Researcher: How does a nanobody grip a stretch of β-sheet where greasy side chains lie among histidines and acids? The target is a nuclear transport factor 2 family protein from Hyphomicrobiales.

Target sequence: MIYEHGLIMAEGDFVMVHGRFSGNGRAAAFVAVDIVRLENGVLAEHWDVLQDEATQAGSASGLPMFGATFPA

Starting nanobody: QVQLVESGGGLVQAGGSLRLSCAASGRTISNMIMGWFRQAPGKERDIVAAIGSSGRYTYYADSVKGRFTISRDNAKNTVYLQMNSLKPEDTAVYYCNALDYDPDTRRFDFSWGQGTQVTVSS

The predicted pose of the binder on its target:
């Protein structure tokens, strides 16, 4: 499985990373948001939200979920 | 695990510049998210900047935007923080950080350097 990361954001003790998981044996990759909370340099909490990456045909917005282009 | 060693800190006058380096060893950082945090006395460790593995995506805290630049050189396994227009409020210990995602365990690991002191005098 391959992880690619995109946008990185932070607020207070939280770091949020937009990413893509592929190579998992599935037809569609996952697009993810991972949120970690740090407490004195230690990972205290971790949440994620995952969604199957939309193709262009399946996209309501007409914009890719990750990167600049839609998956094939 | 990755070992991180910061250098380049010191005493500088307000308005001055410093360039911090973070040399990594034990593992390549080419697939890691790298960052700089800082901790002033009596305060929590706060994020300053972060950079994705390709260098295309960066994050900067509002207090340093336009003054600090994070960069990476994956061939040298090193991350930099160029700090310009320094202010007394920037006085802190600066820590290099690596955020590594292990796709096999689906877990994030954090690694920290020992820190380098930056002191900005008025």

Modeller: It has to cover the nonpolar patches while accommodating their polar neighbours. Nothing here has been made or assayed; structures and binding effects alike are predictions. Numbering is sequential along each chain, without an antibody scheme.

Researcher: Take p.Ile33Ser/p.Phe108Tyr. In CDR1, Ile33 rests on target His5 and Val17; in CDR3, Phe108 meets target Tyr3, Asp34 and His46.

Modeller: The mutant ranks worse than its parent, the best design so far, and cannot be placed reliably on the target. Serine may strip away nonpolar cover, or tyrosine's hydroxyl may fit poorly; the pair leaves that open.

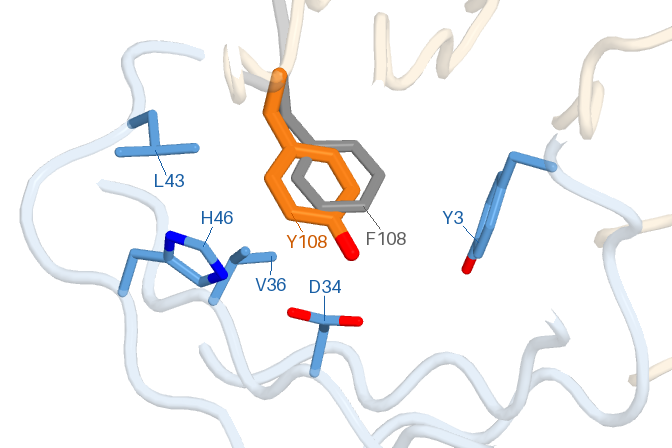
Binder p.Phe108Tyr near target Tyr3, Asp34 and His46, with the old side chain gray, the new one orange and target residues blue. These views use one predicted model apiece and draw its polar contacts as dashes; the text goes by what most predictions agree on, which may be fewer bonds.

Researcher: What about p.Ile51Leu/p.Tyr59Trp in CDR2? Ile51 grazes target Ile8, and Tyr59 covers target Ile8, Met9 and Ala10.

Modeller: It ranks about level, so the parent stays. Both new residues keep the old contacts, suggesting that a larger ring fits over this nonpolar strand without adding much.

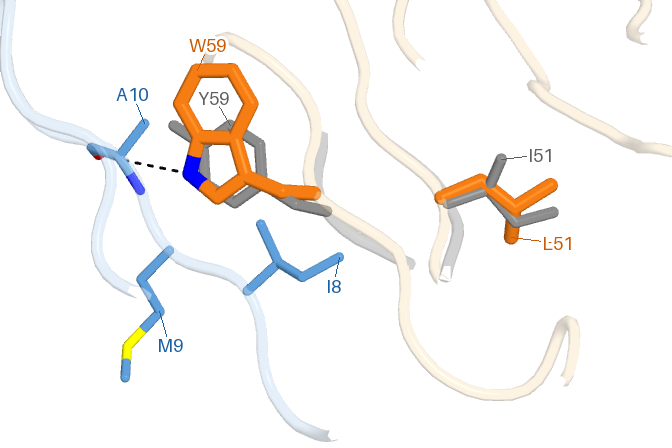
Binder p.Ile51Leu/p.Tyr59Trp with target Ile8, Met9 and Ala10.

Researcher: And p.Ser53Asp/p.Pro103Val? Ser53 in CDR2 hydrogen-bonds to target His5, partly through backbone, and Pro103 in CDR3 touches target Met1.

Modeller: Predicted affinity is essentially unchanged, and neither is kept. Asp53 lies against His5 and still hydrogen-bonds to it, though the backbone bond goes. Val103 only brushes target Met1 and Tyr3. Small gains and losses may cancel.

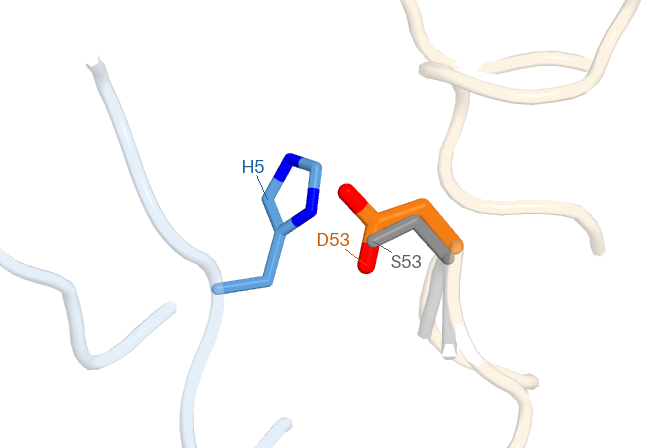
Binder p.Ser53Asp beside target His5.

Researcher: How does p.Tyr59Lys/p.Arg106Phe fare? Tyr59 spans target Ile8 to Ala10, while Arg106 in CDR3 has no consistent partner in this parent.

Modeller: It underperforms in silico, with no dependable binding arrangement. Putting a charge on a nonpolar strand is a plausible cost, though the arginine substitution could contribute.

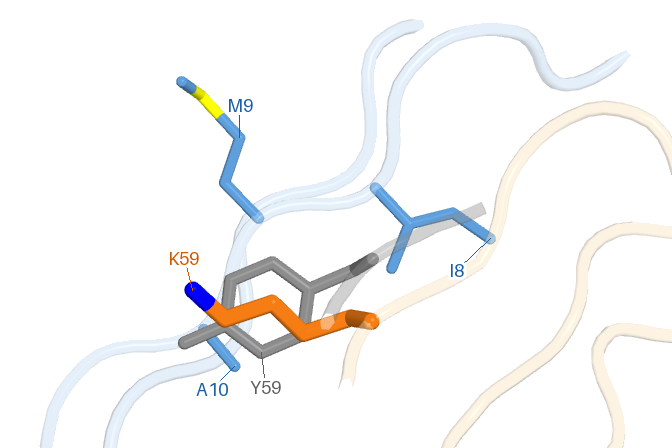
Binder p.Tyr59Lys with target Ile8, Met9 and Ala10.

Researcher: Consider p.Ile33Thr/p.Tyr101Ser. Ile33 contacts target His5 and Val17, and Tyr101 in CDR3 leans on target Tyr3 and Phe21.

Modeller: This pair is expected to reduce affinity, and its placement is too uncertain to read contacts from. Both side chains become smaller and polar, probably leaving hydrophobic surface uncovered.

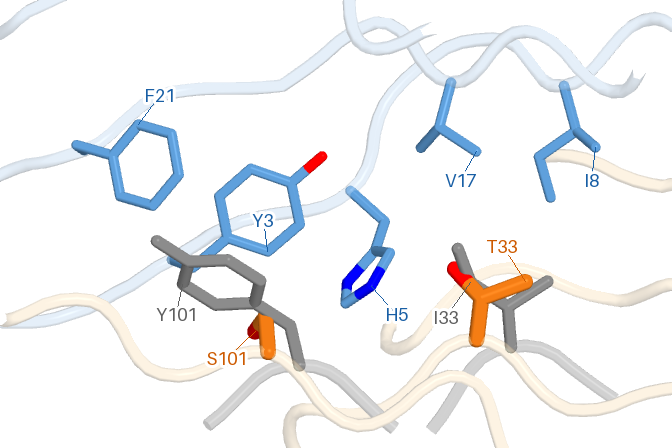
Binder p.Ile33Thr/p.Tyr101Ser with target Tyr3, His5, Val17 and Phe21.

Researcher: What does p.Tyr59Val do alone, replacing the ring over target Ile8, Met9 and Ala10?

Modeller: The ranking hardly moves, and the parent stands. Val59 holds Ile8 and Met9 but loses Ala10, while binder Ile33 picks up Ile8. Nonpolar character seems to matter more here than an aromatic ring.

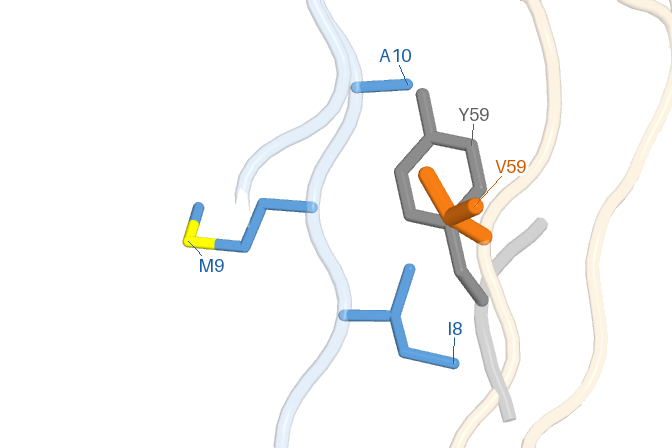
Binder p.Tyr59Val with target Ile8, Met9 and Ala10.

Researcher: Now p.Gly52Ser/p.Tyr101Met. Gly52 in CDR2 skims target His5 and Ile8; Tyr101 sits against target Tyr3 and Phe21.

Modeller: This mutant ranks better and becomes the parent. Met101 keeps both aromatic partners and reaches target Asp34, while Ser52 makes only light contact, now including target Gly6. Binder Ile33 gains target Ile8, Pro103 gains target Phe21, and Asp104 hydrogen-bonds to the backbone of target Met1. Binder Ser53 loses its backbone bond to His5, and Phe108 leaves Tyr3. Flexible methionine may let CDR3 settle, but neither substitution can be credited alone.

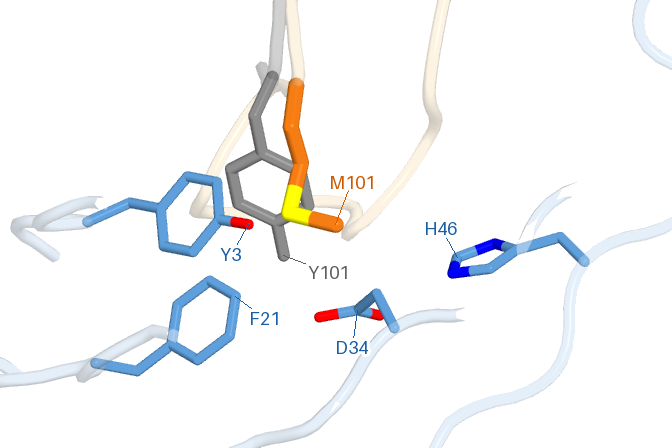
Binder p.Tyr101Met among target Tyr3, Phe21, Asp34 and His46.

Researcher: And p.Phe110Ile? That CDR3 ring lies on target Val36, Leu38 and Leu43.

Modeller: It outperforms the parent in silico and is carried forward. Ile110 keeps the leucines and gives up Val36. Binder Ser53 regains its backbone bond to target His5, and Met101 loses target Asp34. A branched aliphatic chain may suit this patch better than a flat ring, even while touching less of it.

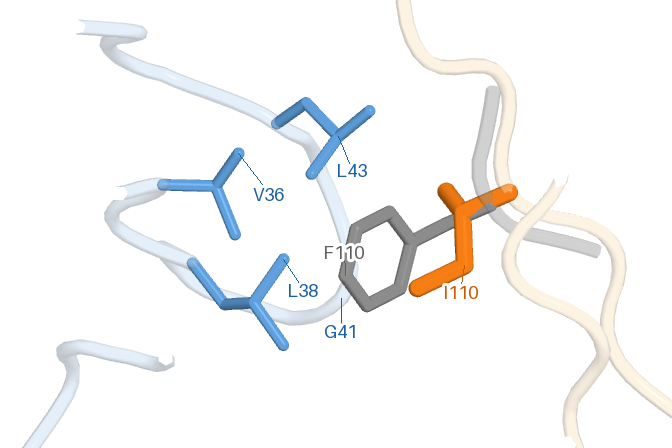
Binder p.Phe110Ile with target Val36, Leu38 and Leu43.

Researcher: What of p.Thr58Ala/p.Tyr59Gln? Thr58 in CDR2 has no regular target contact. Tyr59 covers target Ile8 to Ala10 and, in this parent, hydrogen-bonds to the Ala10 backbone.

Modeller: It ranks far worse. Gln59 retains only Met9, Ala58 stays off the target, and binder Ser53 loses its backbone bond to target His5. A polar amide probably covers this strand poorly, consistent with the lysine mutant, although removing threonine may also hurt.

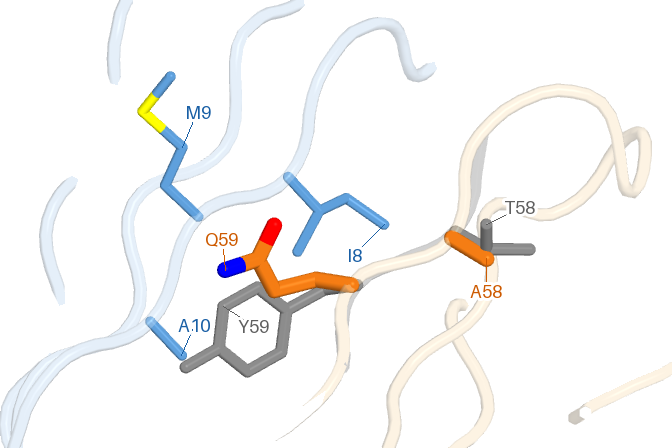
Binder p.Thr58Ala/p.Tyr59Gln with target Ile8, Met9 and Ala10.

Researcher: How about p.Ile33Trp, where isoleucine now touches target His5, Ile8 and Val17?

Modeller: The two rank about equally, so isoleucine stays. Trp33 keeps those partners. Around target His5, binder Asn31 gains a backbone hydrogen bond and Ser52 and Ser53 press closer, but Ser53 loses a hydrogen bond. Binder Arg106 also loses packing with target Asp48. Position 33 apparently tolerates bulk, whereas both mutants with small polar residues there rank worse.

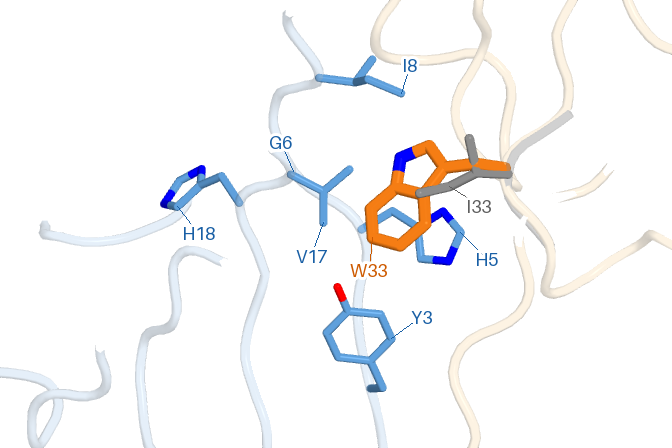
Binder p.Ile33Trp with target His5, Ile8 and Val17.

Researcher: Take p.Met32Ser/p.Arg106Phe. Met32 in CDR1 grazes target His5. Arg106 now lies along target Phe21, Asp48 and Leu50, forming salt bridges with target Asp34 and Asp48.

Modeller: No clear change in affinity is predicted, and the parent remains. Ser32 still grazes His5, while Phe106 trades the salt bridges for contact with target Met1 and Phe21. Nonpolar packing may compensate for the ion pairs. This also points toward Lys59 as the earlier problem, though the parent differs.

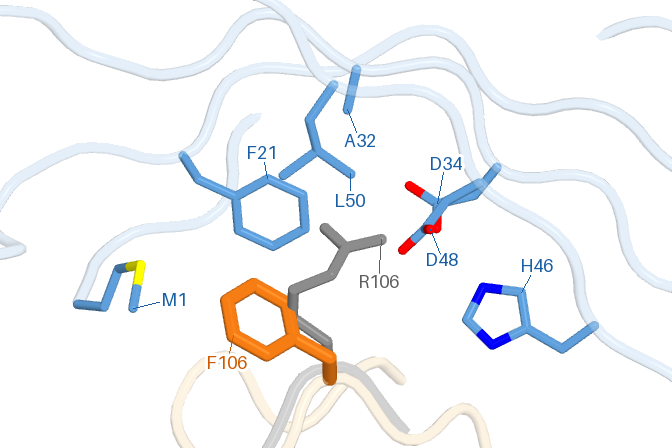
Binder p.Arg106Phe with target Met1, Phe21, Asp34 and Asp48.

Researcher: And p.Tyr57Ile/p.Asp104Gln? Tyr57 in CDR2 lies over target Gly6 and Leu7, and Asp104 in CDR3 hydrogen-bonds to the backbone of target Met1.

Modeller: This one underperforms in silico. Ile57 keeps the same partners, but Gln104 loses the bond and scarcely reaches Met1. That loss is a plausible cause, although isoleucine might also cover the exposed glycine less well than a ring.

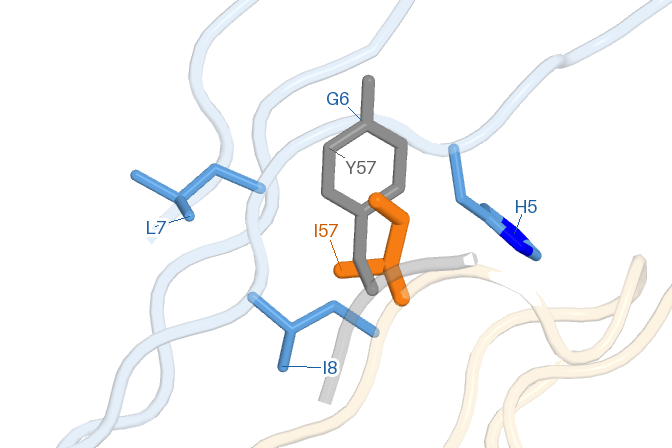
Binder p.Tyr57Ile with target Gly6 and Leu7.

Researcher: What happens with p.Arg106Ser/p.Ile110Val? Arg106 engages target Phe21, Asp34, Asp48 and Leu50; Ile110 meets target Leu38 and Leu43.

Modeller: Affinity is expected to fall. Val110 still reaches both leucines, but Ser106 merely brushes target His46. Unlike phenylalanine, serine offers nothing in exchange for arginine's packing and charge, which likely matters, though the shorter valine may share the cost.

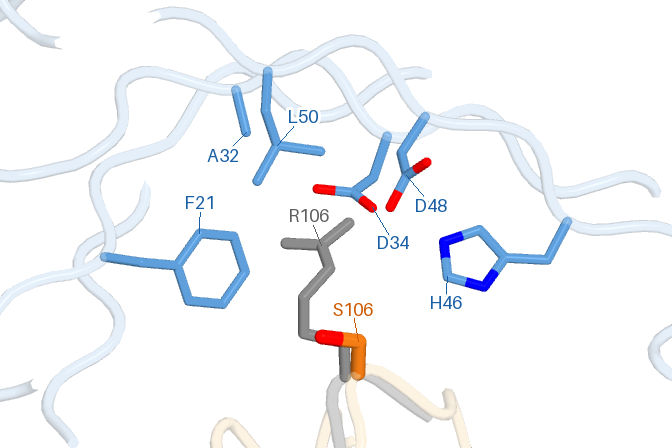
Binder p.Arg106Ser with target Phe21, Asp34, His46 and Asp48.

Researcher: What about p.Asn31Thr, at a CDR1 position in faint contact with target His5?

Modeller: It ranks alongside the parent and is not adopted. Thr31 is just as peripheral, so the swap probably has little to act on.

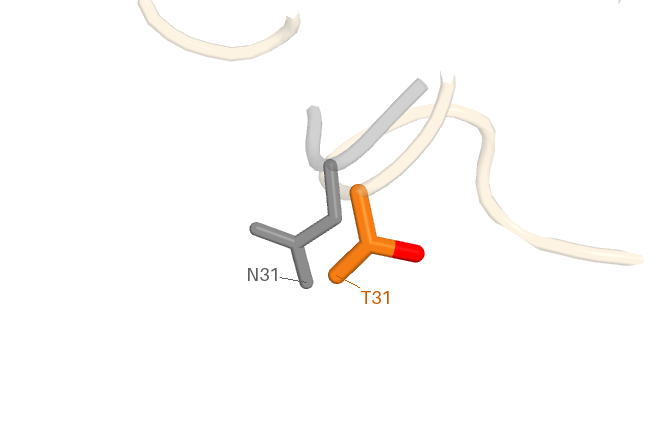
Binder p.Asn31Thr, with no target residue close enough to draw.

Researcher: Consider p.Ser53Met/p.Leu99Met. Ser53 hydrogen-bonds to target His5, and Leu99 in CDR3 touches target Leu43.

Modeller: The pair is expected to enhance affinity and becomes the parent. Met53 lies along target Glu4 and His5, keeping the backbone bond but not serine's other hydrogen bond. Met99 shifts to target Val36, and binder Pro103 gains target Ile2. Meanwhile, binder Tyr59 loses its bond to target Ala10, and Arg106 loses its Asp34 salt bridge and its packing with Asp48. Added nonpolar contact may outweigh those losses, with Met99 covering the valine that Ile110 vacated, but the two contributions cannot be separated.

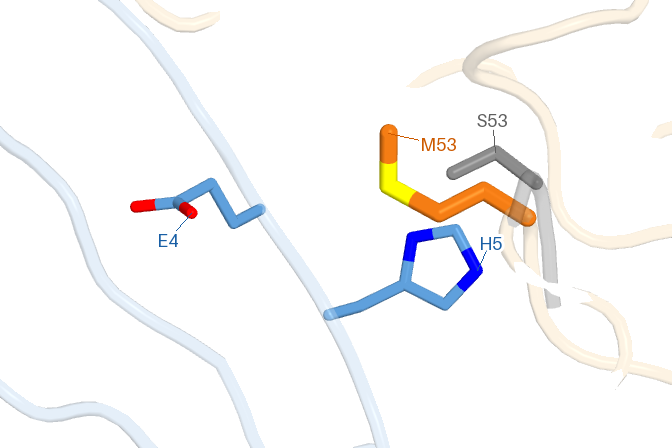
Binder p.Ser53Met with target Glu4 and His5.

Researcher: And p.Thr58Ile, where the threonine has no lasting contact with the target?

Modeller: The mutant ranks worse. Ile58 makes no steady contact either, yet binder Ile33 loses target Ile8 and Met53 loses target Glu4. Direct contacts don't explain this; threonine may help position CDR2, which would also fit the mutant carrying Ala58.

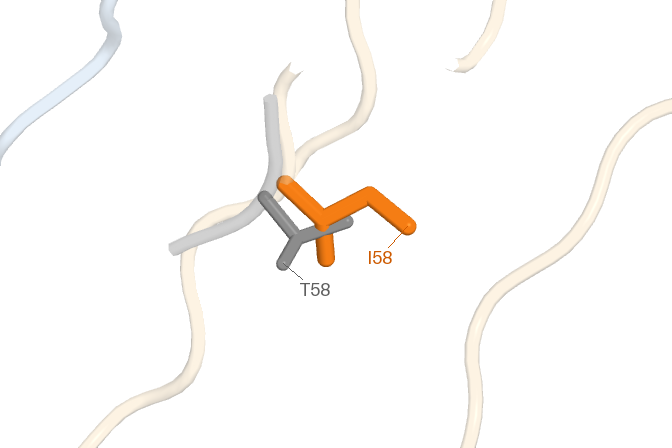
Binder p.Thr58Ile, with no target residue near enough to show.

Researcher: How does p.Ile51Pro fare, given that Ile51 only skims target Ile8?

Modeller: It underperforms the parent in silico. Pro51 lightly touches target His5 and Ile8, and binder Met32 and Met53 gain backbone hydrogen bonds with His5. However, Ile33 loses Ile8, framework Ile47 loses target Ala10, and Tyr57 loses target Gly6. Leucine is tolerated here, so proline probably distorts the strand supporting CDR2.

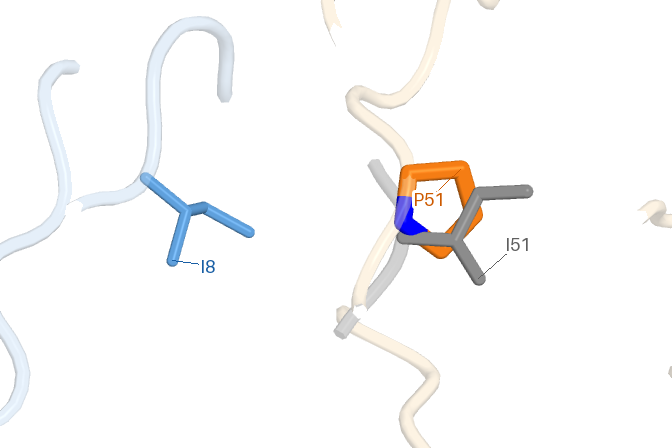
Binder p.Ile51Pro near target Ile8.

Researcher: Which design comes out best overall?

Modeller: The one carrying p.Gly52Ser/p.Ser53Met/p.Leu99Met/p.Tyr101Met/p.Phe110Ile. It ranks far better than the start, and its interface is predicted with confidence.

Final nanobody: QVQLVESGGGLVQAGGSLRLSCAASGRTISNMIMGWFRQAPGKERDIVAAISMSGRYTYYADSVKGRFTISRDNAKNTVYLQMNSLKPEDTAVYYCNAMDMDPDTRRFDISWGQGTQVTVSS

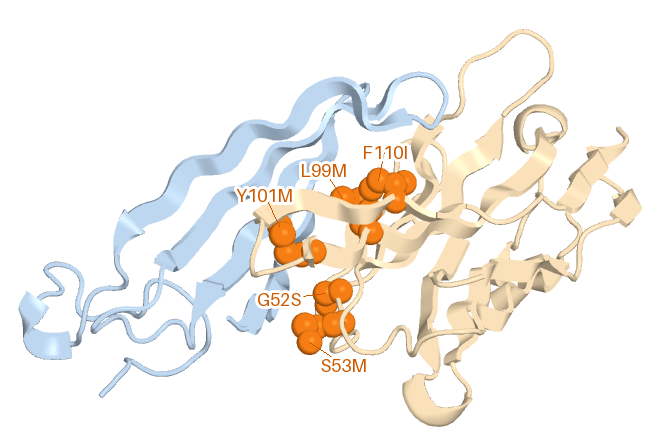
The whole final complex, with the target pale blue, the binder pale orange and side chains that differ from the start as orange spheres.

Researcher: So what does this target want from a binder?

Modeller: The predictions favor broad nonpolar cover with a few polar anchors. Binder positions 33 and 59 suit hydrophobic residues, aliphatic or aromatic, over target His5, Val17 and the Ile8 to Ala10 strand, with Tyr57 alongside on Gly6 and Leu7. Isoleucine is preferred to phenylalanine at 110, by target Leu43. Methionines at 53, 99 and 101, facing target Glu4 and His5, Val36, and Tyr3 and Phe21 respectively, are favored along with Ser52, though only as parts of paired substitutions.

Binder Asp104 anchors to the target Met1 backbone, and position 106 seems to need a large side chain, arginine or phenylalanine, against target Phe21. Phe108 covers target Asp34, Val36 and His46. Framework Phe37, Ile47 and Trp112 meet target Leu38, Ala10 and Gly41, although no mutant varies them.

The predictions disfavor proline at 51 and isoleucine at 58, despite how little those positions touch the target. On the weaker evidence of paired substitutions, they also argue against small polar residues at 33, 101 or 106, lysine or glutamine at 59, and giving up Tyr57 and Asp104 together.